A lysine on one helix of the DUF6883 domain-containing protein from Lactiplantibacillus sp. 231-9 lies where a nanobody's framework and all three CDR loops meet. The structures and binding effects described here come from computation, and none is an experimental finding.

Target sequence: MSEFIDKKHMPDFDKIQEMKYNRTKDWCNLHLDYLRQNRLKNHPELALPNLDNLDLPIAKFTKYLFNSISKKGWSKGSLIVSKLGINADNYQKLQNIIMDSASKYPAIAKGSNKQGKLYQQNIIVYDKDNRATNMLVGWIDDHGSTRMTTAYIEEARDGH

Starting nanobody: QVQLVESGGGLVQSGDSLRLSCTASGRIFSSYDMGWYRQAPGKRRELVADINSDGGTYYADSVKGRFTISRDNTKDTVYLQMNSLKPEDTAVYYCNALNIDADVEYWGKGTQVTVSS

The two are predicted to dock like this:
Amino acid sequence: MSEFIDKKHMPDFDKIQEMKYNRTKDWCNLHLDYLRQNRLKNHPELALPNLDNLDLPIAKFTKYLFNSISKKGWSKGSLIVSKLGINADNYQKLQNIIMDSASKYPAIAKGSNKQGKLYQQNIIVYDKDNRATNMLVGWIDDHGSTRMTTAYIEEARDGH
Amino acid sequence: QVQLVESGGGLVQSGDSLRLSCTASGRIFSSYDMGWYRQAPGKRRELVADINSDGGTYYADSVKGRFTISRDNTKDTVYLQMNSLKPEDTAVYYCNALNIDADVEYWGKGTQVTVSS
């Protein structure tokens, strides 16, 4: 960049750097959204099992994620409240987002437990400021029914 | 296989009390979060009260101060004491058992509570 600029006459550098960081983070999540959906198109074997038999148990939302007495659940749910504005009174909004996303993103196998095979799915949701935000959704394939085990906001890791 | 059986429902007058019980037909697990949900006709099922494995309790605002949840792990039973009942409490009440770590959940078949004016 050839332009000769005196930095003392520029706008607030700290504010500019914060704006660049926020834009870069939003760009990364939007780019990951495209890459993930394209990956599923090219690798249909990565589809979440049993897409026609999904279960999003109300107890996972009402007793776990959005219940302050659940230590593990509330640590996840409180961030969902603050970023997405979704809570115990309107958790159906999150159910709809997760249901609509289930067929669009790859599901990565994470082993098994006594009840079935475990999967993780990274999806893109939009926060209160309409910024792309990564959410990790946990699933279990329990004998032909796939049910949600958890959901939380987590920074995406780079992948192809 | 575990089955949850609710009992103690019935028809009562406004201001009356009822005590619901939910007993596991098999071994109840002390690691389970036990709770009561209710569903009135045309409405969605809602959480009324919950008692987690650590003994922490939760109550919906509409029942706080009137309802008390408790558990007796030696009897594999959870209770809901419902005092000062109102017509708005009329619903089918369902017992729920949830173990987050094992990803296991059970529902009872429900017991009807009807509160007349």

Numbering runs sequentially along each chain, without an antibody scheme. The lysine is target K63, and the nanobody's framework lies against it and nearby I58, A59 and T62. CDR2 meets a target loop at N67 and I69, while CDR3 reaches K60, Y64, K72, Q115 and R147. Every substitution is made in the binder's current lead, initially the starting design.

The first step is N96→F + A102→I in CDR3, where N96 hydrogen-bonds to target K63 and A102 grazes N113 and Q115. The modelled interface is plausibly far less stable. No reliable pose emerges. Phenylalanine cannot supply the side-chain hydrogen bond, though either substitution could be responsible.

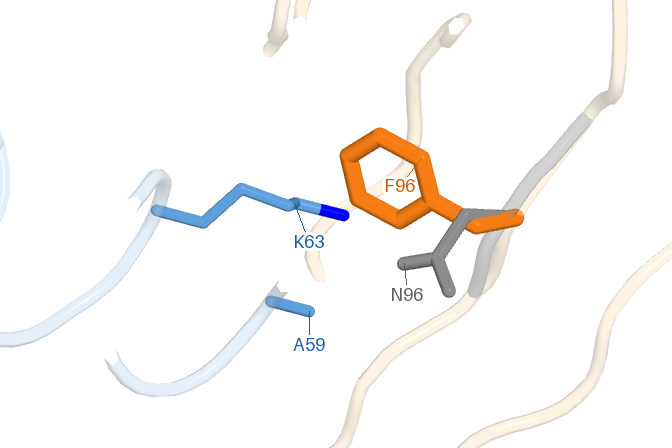
N96→F overlaid on the earlier pose near target A59 and K63, with the old side chain gray, the new one orange and target residues blue. Each close-up shows one of several predicted models, with close polar atoms joined by dashes; the text goes by what most predictions agree on, which may be fewer bonds.

D33→N alters a CDR1 residue that makes a backbone hydrogen bond with target K63. The bottom line is much poorer predicted binding, with no dependable placement. Losing a negative charge near lysine may matter, but a backbone contact alone does not explain the result.

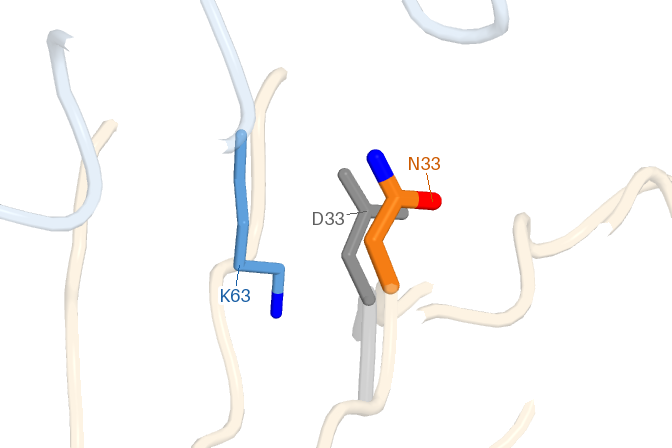
D33→N beside target K63.

D33→Y + A102→D revisits that K63 contact and the CDR3 alanine skirting target N113 and Q115. Predicted recognition is far poorer than in the current lead. The pose is uncertain; a bulky ring or an added charge could be at fault.

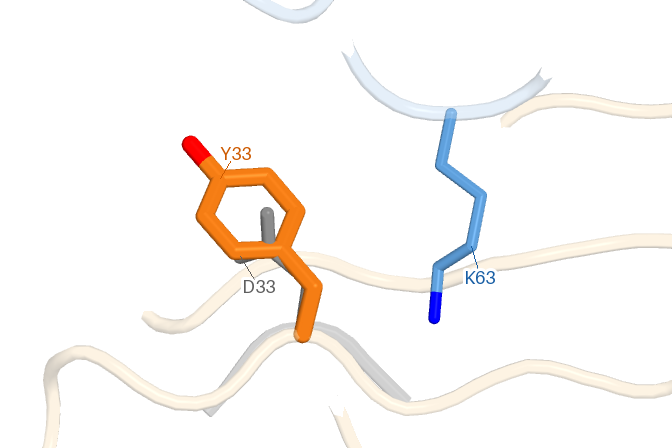
D33→Y overlaid on the earlier pose at target K63.

In N52→D + D101→E, the CDR2 asparagine rests on target I69 and hydrogen-bonds to its backbone, while the CDR3 aspartate forms a salt bridge with K72. The computed interaction is severely undermined, leaving no credible pose. Aspartate lacks asparagine's donor group, and glutamate may overreach K72.

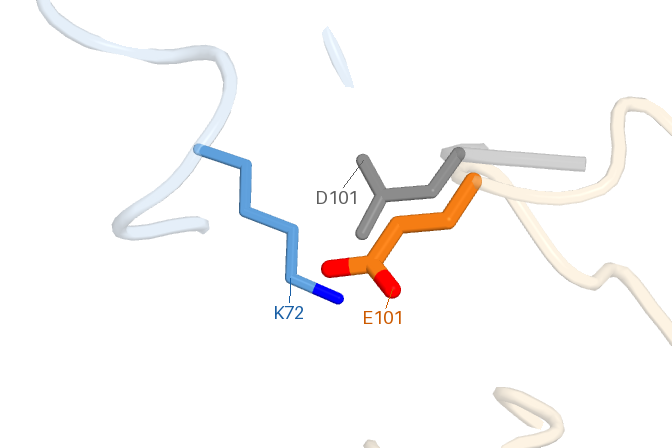
D101→E beside target K72.

L98→I reshapes a CDR3 residue lightly touching target A59, K60 and K63. It is expected to weaken binding greatly. The model finds no convincing arrangement, perhaps because branching next to the backbone disturbs the loop.

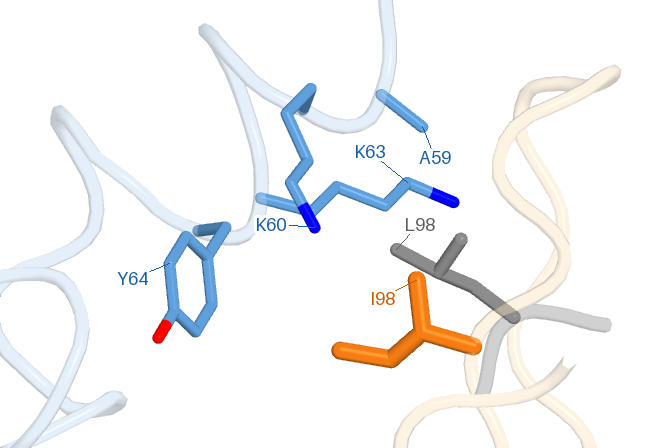
L98→I near target A59, K60, K63 and Y64.

D50→E lengthens the CDR2 acid that lies against target K63 and forms a salt bridge with it. The binder is predicted to be far less sticky, and its position is unresolved. Since the charge is preserved, the salt bridge probably depends on aspartate's shorter reach.

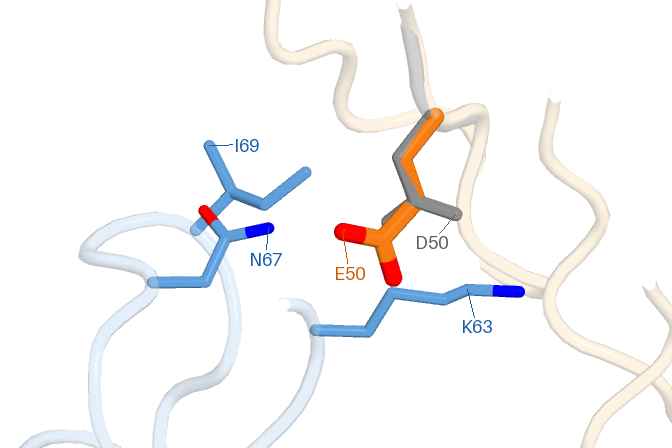
D50→E overlaid on the earlier pose near target K63, N67 and I69.

A102→S adds a hydroxyl to the CDR3 alanine at the fringe of target N113 and Q115. The modelled interface is plausibly much less stable. No trustworthy pose results, and such faint original contacts do not explain why.

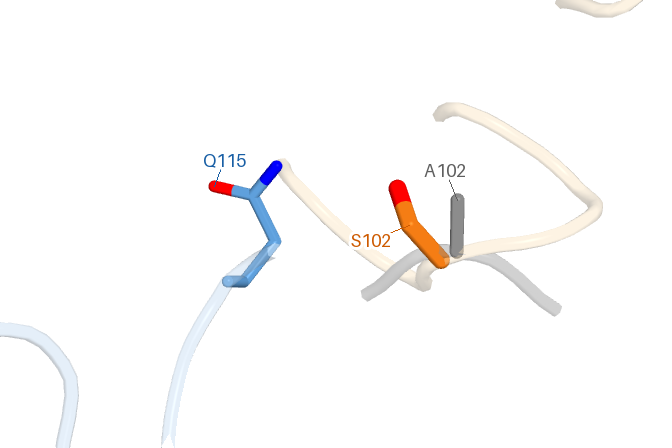
A102→S overlaid on the earlier pose beside target Q115.

I100→G + D103→A trims CDR3. I100 leans on target K60 and Y64; D103 forms a salt bridge with K60, hydrogen-bonds to N113, touches T149 and makes a backbone hydrogen bond with R147. The net prediction is poorer binding. G100 only brushes K60, while A103 keeps the backbone bond and touches K60 and T149. Binder Y37 and R45 lose their packing against I58. Modest gains elsewhere apparently cannot replace the lost charge pairing and hydrophobic cover.

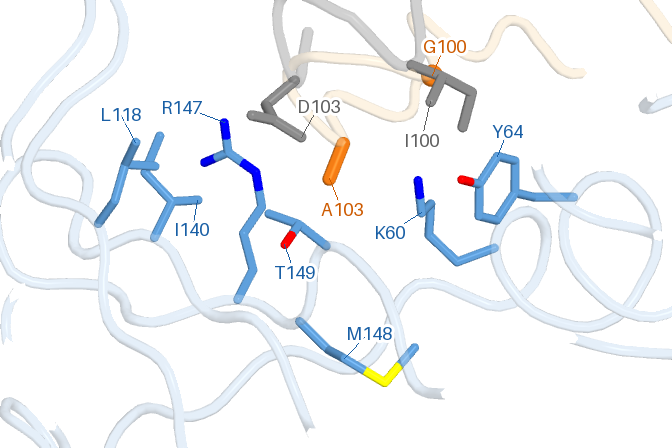
I100→G + D103→A near target K60, Y64, R147 and T149.

F29→L + V104→L pairs a CDR1 residue lacking steady target contact with a CDR3 residue resting on target Q115. Predicted recognition improves, and the variant becomes the current lead. L29 still has no steady contact, L104 still meets Q115, and binder D103 loses its packing on T149. These contacts do not account for the gain, and neither substitution can be singled out.

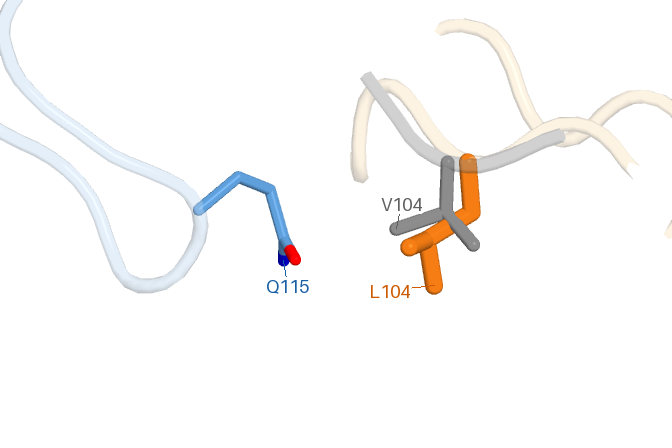
V104→L beside target Q115.

M34→V shortens a CDR1 residue in glancing contact with target K63. The computed interaction is reinforced, so V34 is carried forward. Valine is just as marginal a contact, but binder N96 gains a backbone hydrogen bond with K63. The benefit is probably indirect, through better seating of neighboring residues.

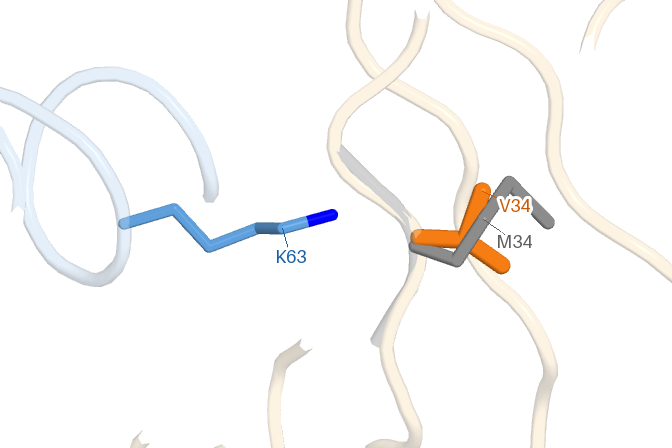
M34→V near target K63.

D50→Q + G56→P changes the salt-bridge partner of target K63 and a CDR2 glycine that skims I69. The pair is expected to weaken binding sharply, and no reliable complex is found. Glutamine is neutral and, like glutamate, longer than aspartate; proline may also strain the loop.

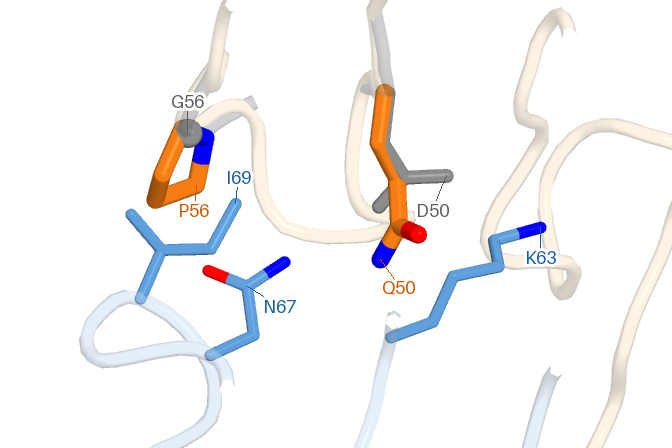
D50→Q + G56→P overlaid on the earlier pose near target K63, N67 and I69.

I100→S + D101→Y replaces the CDR3 residues covering target K60 and Y64 and pairing with K72. In the model, the binder becomes far less sticky and has no well-defined pose. Giving up both a hydrophobic contact and a charge pair is a likely cause.

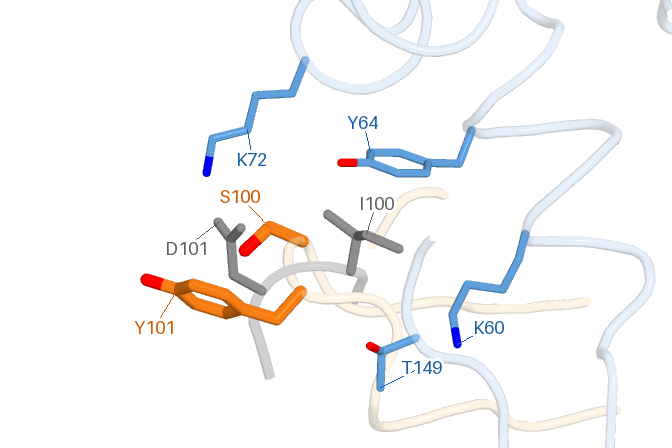
I100→S + D101→Y overlaid on the earlier pose near target K60, Y64 and K72.

T57→P + A102→L involves peripheral residues in CDR2 and CDR3, which graze target I69 and Q115 respectively. The predicted interface is plausibly less stable. Both contacts stay faint, although binder N96 now packs against K63. The contacts offer no clear explanation, but every variant replacing A102 has fared worse.

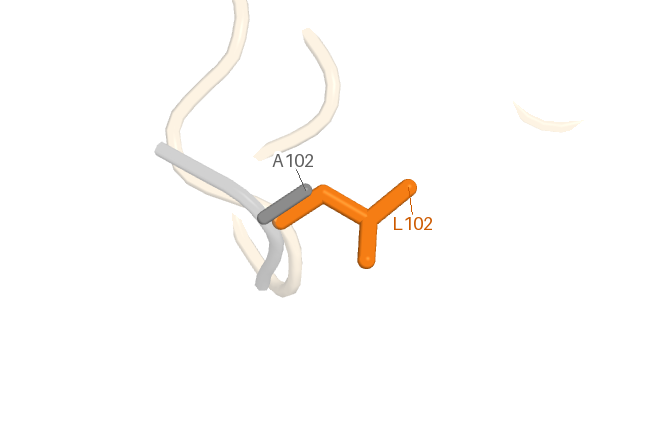
A102→L, with no target residue close enough to be drawn.

D33→T + G56→L returns to the CDR1 backbone bond with target K63 and the CDR2 glycine skimming I69. The bottom line is improved predicted binding, and both substitutions enter the current lead. T33 keeps the bond and also packs on K63, while L56 settles against I69. Binder D50 takes up packing on I69 as N52 loses it, and A102 gains a backbone hydrogen bond with Q115. Added nonpolar contact probably helps, though the credit cannot be divided. Position 33 evidently needs no charge in this setting, so shape may better explain the asparagine and tyrosine results.

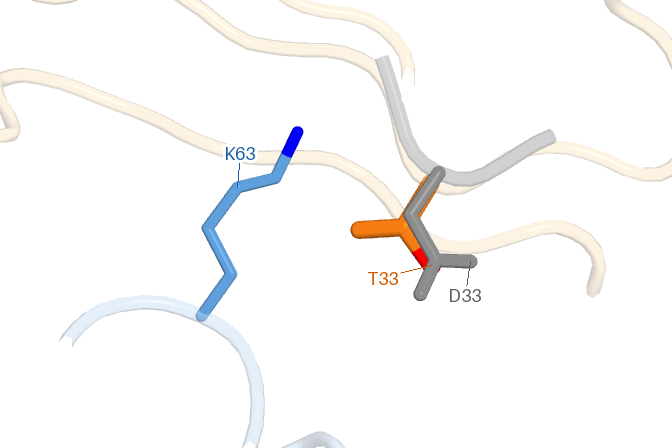
D33→T beside target K63.

I100→L moves the branch point of the CDR3 side chain lying on target K60 and Y64. Predicted recognition is far poorer than in the current lead. Leucine only brushes Y64 and K72, and binder Y37 trades packing on K63 for A59. Hydrophobicity alone seems insufficient without isoleucine's shape.

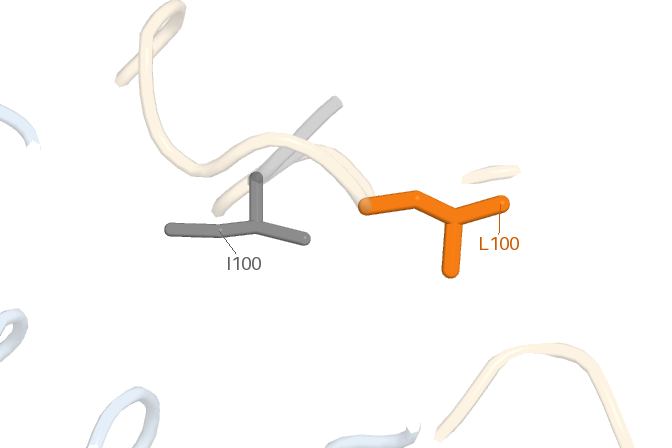
I100→L with the old binder overlaid on the new pose, and no target residue close enough to be drawn.

L56→I + D103→W alters the CDR2 leucine on target I69 and the CDR3 aspartate, which now forms salt bridges with K60 and R147. The computed interaction is badly undermined, with no dependable pose. Tryptophan puts bulk where an acid paired with basic side chains, though I56 may contribute too.

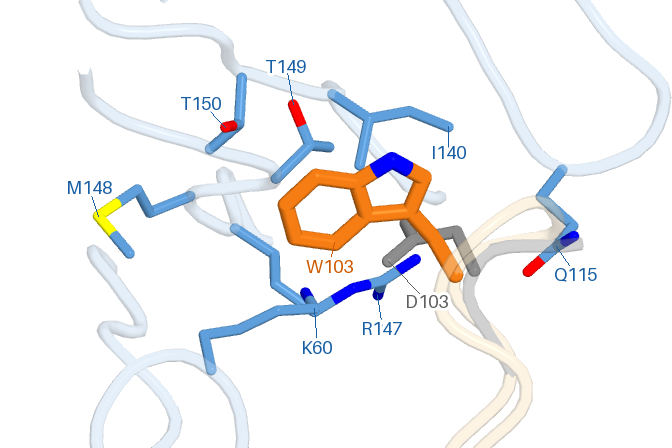
D103→W overlaid on the earlier pose near target K60, Q115, R147 and T149.

Y58→F removes the hydroxyl from a CDR2 ring resting on target N67 and I69. It is expected to leave binding about as is, and the current lead keeps its tyrosine. Phenylalanine makes the same contacts, suggesting that the ring does the work.

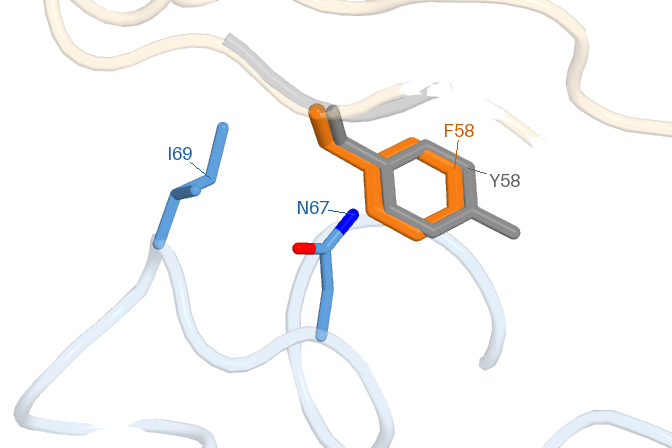
Y58→F beside target N67 and I69.

The best design overall carries F29→L + D33→T + M34→V + G56→L + V104→L. It is predicted to bind far better than the starting nanobody, and its interface is modelled with confidence.

Final nanobody: QVQLVESGGGLVQSGDSLRLSCTASGRILSSYTVGWYRQAPGKRRELVADINSDGLTYYADSVKGRFTISRDNTKDTVYLQMNSLKPEDTAVYYCNALNIDADLEYWGKGTQVTVSS

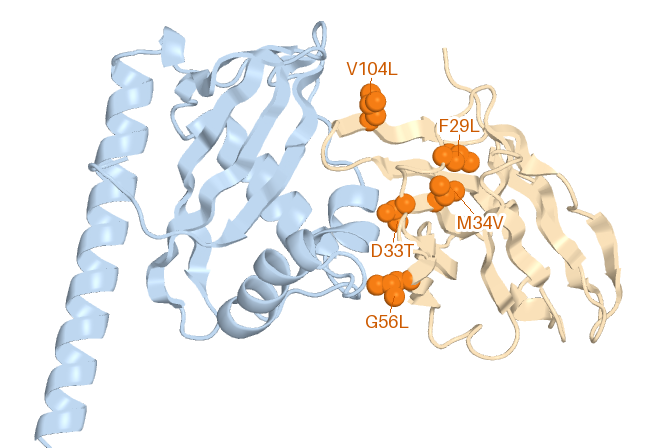
The whole final complex, with the target pale blue, the binder pale orange and side chains that differ from the start as orange spheres.

The predictions favor a binder that surrounds target K63 with closely fitted partners: a short acid at binder position 50, asparagine at 96, threonine at 33 and leucine at 98, helped indirectly by valine at 34. Framework Y37, R45, L47 and W107 cover target I58, T62 and K63, and R44 meets Q92, although none of these is varied here.

At target I69, the favored combination is binder N52 for the backbone hydrogen bond, leucine at 56 and an aromatic ring at 58. In CDR3, it is isoleucine at 100 against target K60 and Y64, alanine at 102, and aspartates at 101 and 103 facing K72, K60 and R147, though those acids are only ever changed alongside other residues. The predictions argue against lengthening or removing the salt-bridging acids, enlarging position 102, and treating leucine and isoleucine as interchangeable at 98 or 100.